# Binder variants against a Bacillaceae YgiT-type zinc finger protein

Target, YgiT-type zinc finger protein: MILAPEKNDYRVKTTCSCGNTAKRREGNSEFFIGPRKIIIKNIPHFYCSYCDKEIFDSTLGTEDLLMYAFKNNMNEVDWNEKSLYI

Starting minibinder: PVRIKAILIKGKLFVEAEDDGITYHYEAEPSSIYFYLPINGNLIKYNVKENKKKKTIEVEEEVAMNL

Computed backbone of the complex, before any changes:
């Protein structure tokens, strides 16, 4: 049995750069690589209602999924299906 | 370096990013945008958003990937 580090952040909240609490949610988010827009559906993130911003944990693997979508000319990918691609 | 200009009109964020003579235009609702540009062999992640508490538009930048 190989023990691997956890890949998911299960926190229910984090602290936004503005100092207020950002709460965990899943939802669709838009990302751009150069002029190219890619939507990741159902991506877990934190939302700060004070700043109206989305905060993504750097360990989440978001960039890997974005690059897969970019290289395969996809305008959207579903976070819940990422194991099929990467 | 990347030059970023951003304005908020009727709740919609408009961003202009210029790098080495190339200009990109982004817009989004809600008032934050994530975009990536290839800069000097790296993929750089930008997040431009409104901070309603401080009444400012903030830009966050980090190296996302080595290309």

All structures and binding effects here are predicted and scored by computer, not measured.

## Trial 1

Q: What does p.Pro38Ile + p.Lys49Phe do to the starting binder?

A: The modelled interaction gets stronger, and this variant becomes the template, the best design so far. Binder Ile38 lies against target Ile33 and Phe70, where proline had no lasting contact. Phe49 still meets target Lys53, but no longer puts a positive charge beside it. Added hydrophobic contact, reduced repulsion or both may account for the gain.

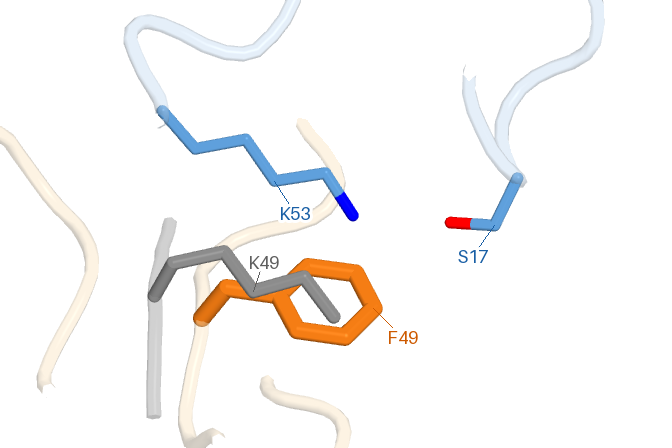
The p.Lys49Phe swap, with the old side chain gray, the new one orange, and target Ser17 and Lys53 blue. In every panel, a dashed line is a polar contact in that particular model; some don't hold up in repeat predictions, and the text doesn't count them.

## Trial 2

Q: How does p.Ala28Lys + p.Ser32Gln compare with the template?

A: It is superior by the score, and both swaps are kept. Binder Lys28 reaches target Glu30, whereas alanine had no regular partner. Gln32 retains serine's contact with target Lys53 and adds Glu54, hydrogen bonding to its backbone. Longer polar side chains seem to suit these charged strands.

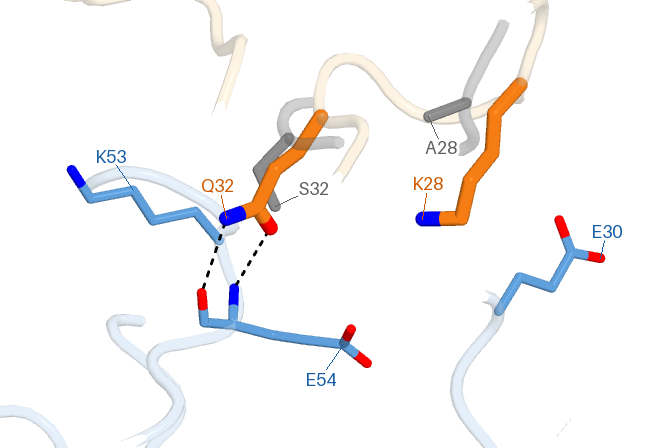
The p.Ser32Gln + p.Ala28Lys swaps, with target Glu30, Lys53 and Glu54.

## Trial 3

Q: What follows from p.Gln32Asp + p.Leu67Phe?

A: The pair is predicted to be harmful and is dropped. Binder Asp32 keeps the hydrogen bond to target Glu54's backbone but no longer rests against that residue. Phe67 meets target Met67 as leucine did. The shorter, acidic side chain near target Asp52 and Glu54 is a plausible cause.

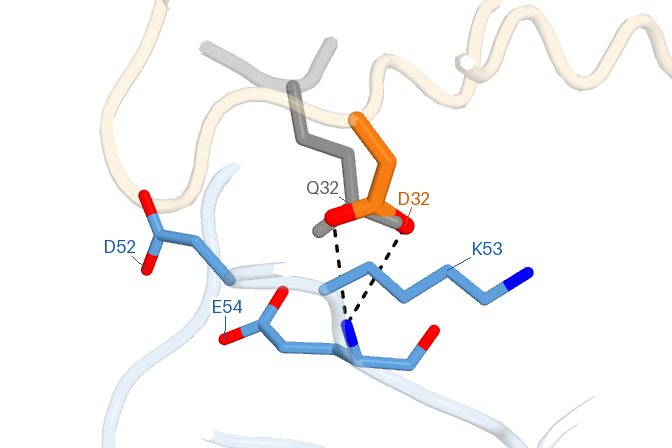
The p.Gln32Asp swap beside target Asp52, Lys53 and Glu54.

## Trial 4

Q: How does p.Lys28Thr + p.Phe35Ile + p.Tyr36Ser fare?

A: It is far inferior by the score, so the template stands. The variant cannot be placed reliably, leaving its contacts unknown. In the template, Lys28 meets target Glu30, Phe35 meets target Phe32, and Tyr36 sits among target Phe31, Ile33, Glu63 and Leu66. Removing both rings probably sacrifices much of that packing.

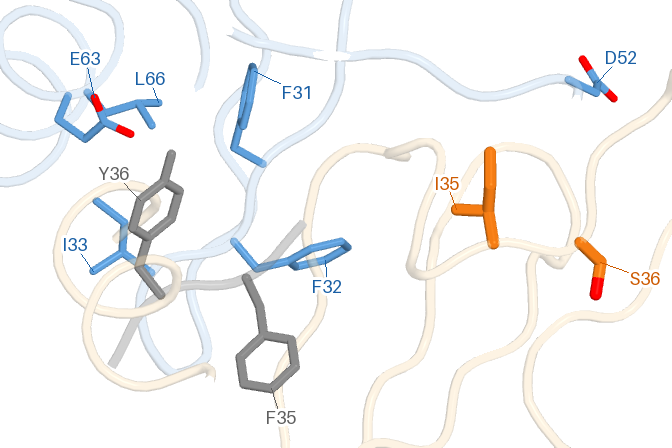
The p.Tyr36Ser + p.Phe35Ile swaps overlaid on the template's pose, with target residues including Phe32, Ile33 and Glu63.

## Trial 5

Q: And p.Lys28Thr + p.Tyr36Ile?

A: The modelled interaction gets much weaker, and neither swap stays. Even with binder Phe35 intact, no dependable pose emerges. Isoleucine is hydrophobic, but lacks Tyr36's ring and the hydroxyl suited to hydrogen bonding with target Glu63. Losing binder Lys28 may also contribute.

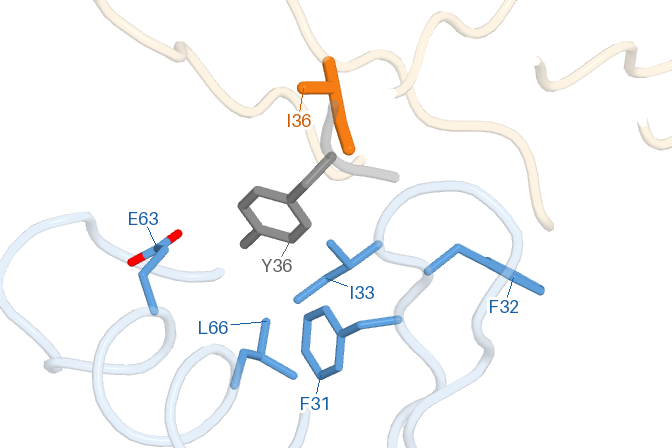
The p.Tyr36Ile swap overlaid on the template's pose, near target Phe31, Ile33, Glu63 and Leu66.

## Trial 6

Q: What is the effect of p.Lys52Glu + p.Met65Glu?

A: It is predicted to be very harmful, and the template is unchanged. Binder Lys52 touched target Cys51 and formed a salt bridge with Asp52, while binder Met65 lay against target Glu63 and Asp64. Neither glutamate holds a contact, and the binder shifts. Repulsion from these acidic patches is a likely explanation.

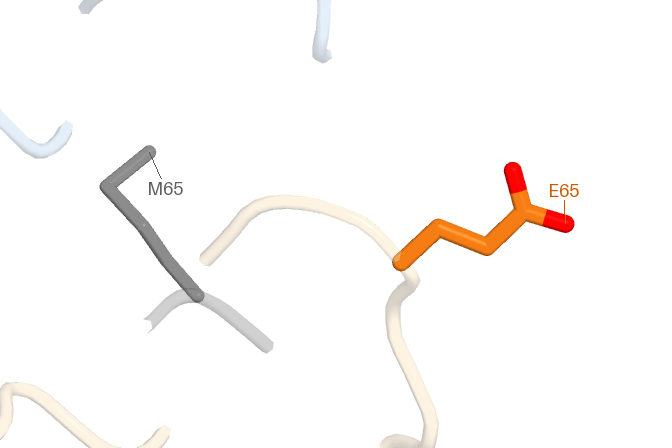
The p.Met65Glu swap, with the template overlaid on the new pose and no target residue near enough to draw.

## Trial 7

Q: Where does p.Lys28Ala + p.Tyr34Glu + p.Lys52Glu rank?

A: By the score it is far inferior, and it is set aside. The pose moves and all three positions disengage. Binder Tyr34 had covered target Phe31 and Phe56 and paired with Phe32 through the backbone. A carboxylate probably suits that aromatic surface poorly, though its effect is not isolated.

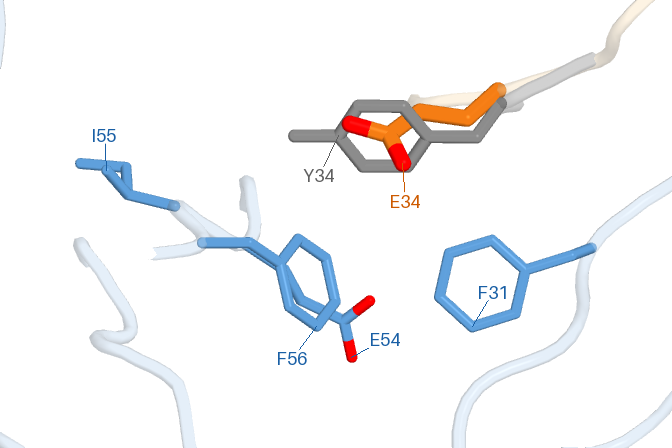
The p.Tyr34Glu swap, with target Phe31, Glu54, Ile55 and Phe56.

## Trial 8

Q: What happens with p.Leu43His + p.Glu60Trp?

A: The modelled interaction becomes much weaker, so both are discarded. Binder Leu43 had rested on Glu63 and Met67 of the target helix, while Glu60 only grazed target Ser17. Polar histidine may fit the helix badly, but the new pose is too uncertain to tell.

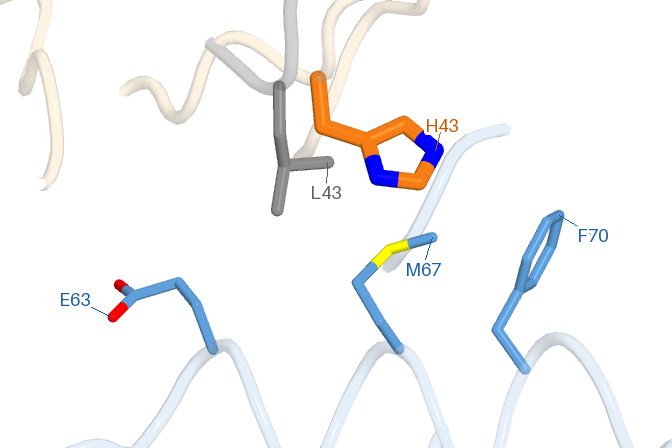
The p.Leu43His swap overlaid on the template's pose, beside target Glu63, Met67 and Phe70.

## Trial 9

Q: How does the template respond to p.Asp19Tyr + p.Pro30Ser + p.Tyr34Ile?

A: The combination is predicted to be helpful and becomes the new template. Binder Ile34 preserves the packing against target Phe31 and Phe56 and the backbone pairing with Phe32, but loses tyrosine's hydrogen bond to Glu54. Binder position 19 stays out of contact, and position 30 still just brushes target Asp52. Elsewhere, binder Lys52 gains target Tyr50, and binder Lys45 loses its salt bridge to target Glu63. These contacts do not clearly explain the gain.

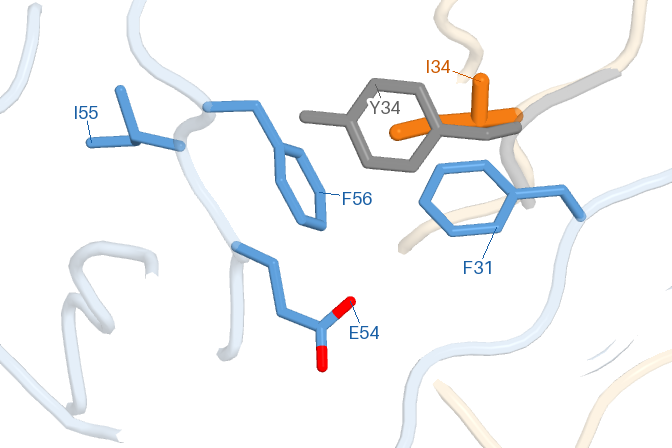
The p.Tyr34Ile swap, with target Phe31, Glu54, Ile55 and Phe56.

## Trial 10

Q: What comes of p.Ser31His + p.Tyr36Ile?

A: This variant is far inferior by the score and is not kept. It has no trustworthy pose. In the template, Ser31 touches target Asp52, and Tyr36 bridges the target's strand and helix. Binder Lys28 is retained this time, which adds to the suspicion that losing Tyr36 is costly.

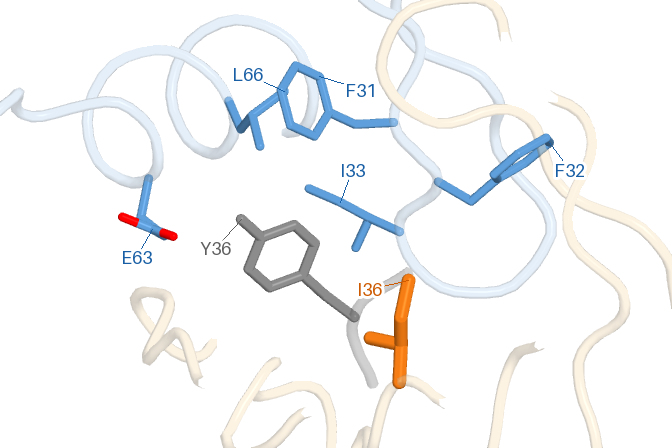
The p.Tyr36Ile swap placed on the template's pose, among target Phe31, Ile33, Glu63 and Leu66.

## Trial 11

Q: What does p.Ser30Gly + p.Ser31Lys do?

A: It is predicted to be harmless, with no clear gain, so the template stays. Binder Gly30 gives up a faint contact with target Asp52. Lys31 only skims that residue, without the hydrogen bond Ser31's backbone made. Binder Lys52 also leaves target Tyr50 and Cys51, suggesting these loop contacts are dispensable.

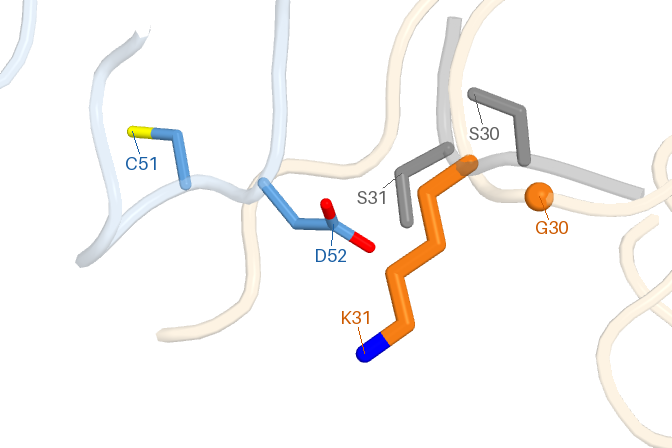
The p.Ser31Lys + p.Ser30Gly swaps near target Cys51 and Asp52.

## Trial 12

Q: How does p.Ser31Arg + p.Leu67Phe compare?

A: By the score it is about level with the template, which is retained. Binder Arg31 touches target Asp52 without the former hydrogen bond or a new salt bridge. Phe67 takes over leucine's contact with target Met67. Both loop positions appear to have room for larger side chains.

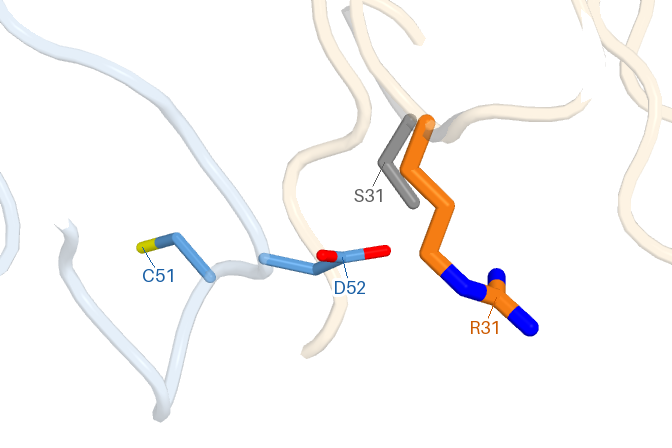
The p.Ser31Arg swap near target Cys51 and Asp52.

## Trial 13

Q: What results from p.Ile33Arg + p.Ile38Met + p.Leu43Val?

A: The modelled interaction gets far weaker, and none is carried forward. Binder Met38 reaches target Met67 and Phe70, where isoleucine only brushed Phe70. However, Arg33 loses target Phe32, and the shorter Val43 loses target Glu63 and Met67. The lost packing seems to outweigh anything methionine adds.

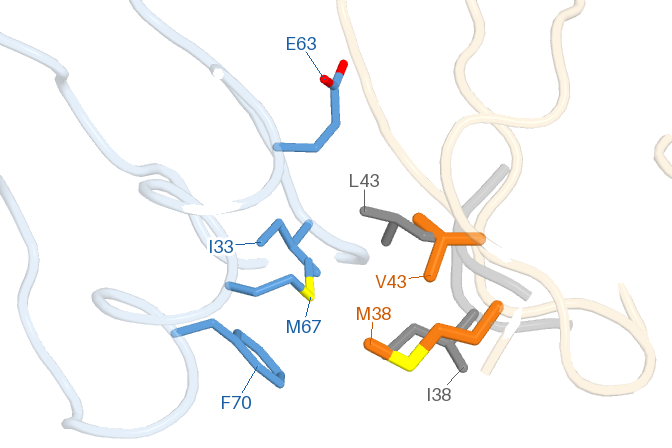
The p.Ile38Met + p.Leu43Val swaps, with target Ile33, Glu63, Met67 and Phe70.

## Trial 14

Q: What about p.Lys28Tyr + p.Lys52Ser?

A: Together they are predicted to be very harmful, so the template holds. Binder position 28 trades target Glu30 for Phe32 and a hydrogen bond to Gly34's backbone, while Ser52 loses target Tyr50 and Cys51. The binder shifts, taking its Tyr24 off target Gly34 and Pro35 and its Tyr26 off target Phe32. The new ring may compete with its neighbours.

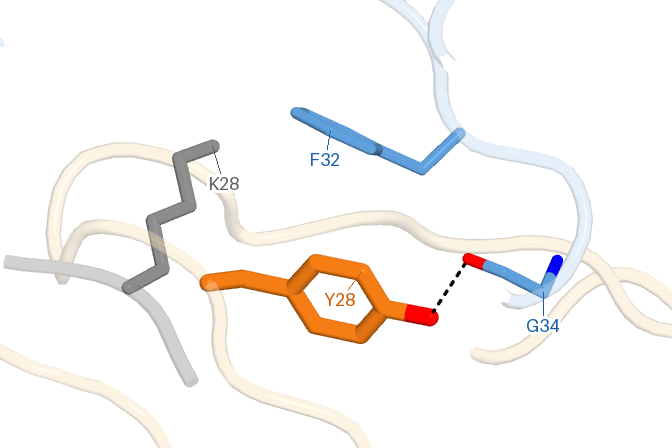
The p.Lys28Tyr swap, with the template overlaid on the new pose, beside target Phe32 and Gly34.

## Trial 15

Q: How does p.Tyr26Val + p.Ser31His perform?

A: The modelled interaction is about as strong as before, and the template remains. Binder Val26 keeps target Phe32 but gives up the contact and hydrogen bond with Gly34. His31 touches and hydrogen bonds to target Asp52. Hydrophobic contact may be enough at binder position 26, unless histidine offsets a loss.

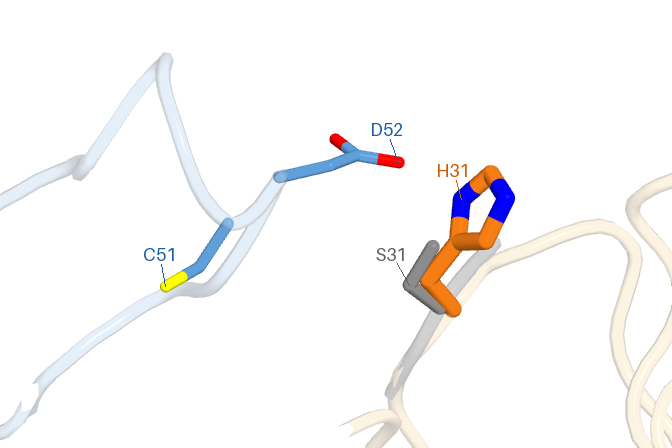
The p.Ser31His swap near target Cys51 and Asp52.

## Trial 16

Q: Where does p.Gln32Arg + p.Leu43Asn land?

A: It is far inferior by the score and is dropped. The binder's placement is unresolved. Arginine would bring positive charge toward target Lys53, which Gln32 touched, and asparagine would replace leucine's nonpolar surface against target Met67. Either could be responsible.

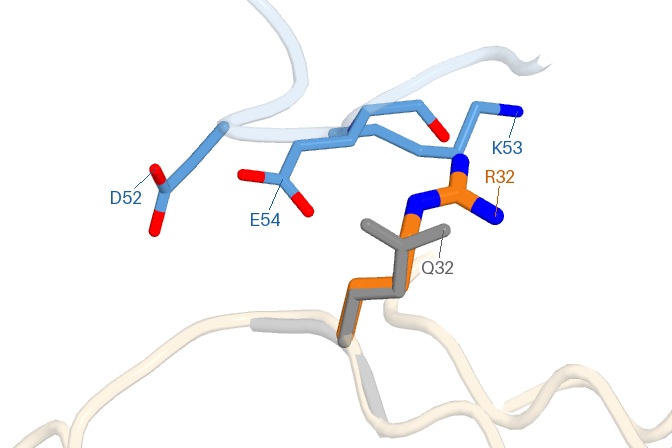
The p.Gln32Arg swap overlaid on the template's pose, with target Asp52, Lys53 and Glu54.

## The top-ranked design

The template from trial 9 ranks highest, is far superior to the start by the score, and has a confidently predicted interface. It carries p.Asp19Tyr + p.Ala28Lys + p.Pro30Ser + p.Ser32Gln + p.Tyr34Ile + p.Pro38Ile + p.Lys49Phe.

Its sequence: PVRIKAILIKGKLFVEAEYDGITYHYEKESSQIIFYLIINGNLIKYNVFENKKKKTIEVEEEVAMNL

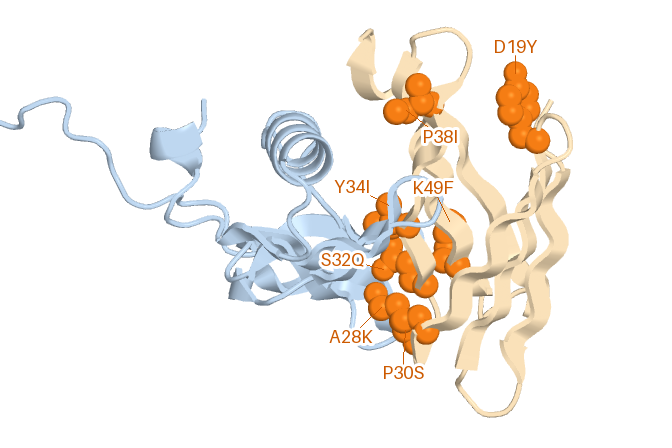
The whole final complex, with the target pale blue, the binder pale orange and side chains that differ from the start as orange spheres.

## What this target wants from a binder

The predictions favor a binder strand that pairs with the backbone of target Phe32 and Gly34. Swaps always came in groups, so individual preferences are inferences. Along that strand, they point to Tyr36 bridging to the target helix, hydrophobic Ile33 and Phe35 against target Phe32, and isoleucine or tyrosine at 34 over target Phe31 and Phe56.

Around this core, the favored binder has Leu43 and Met65 on the target helix, isoleucine at 38, neutral Gln32 and Phe49 by target Lys53, and lysines at 28 and 52. Binder positions 26, 30, 31 and 67 appear more tolerant.

The predictions argue against replacing binder Tyr36, Leu43, Lys28 or Lys52, since every variant that did so ranked far lower. They also disfavor charge at binder positions 32 to 34, and acidic side chains facing target Asp52, Glu63 or Asp64.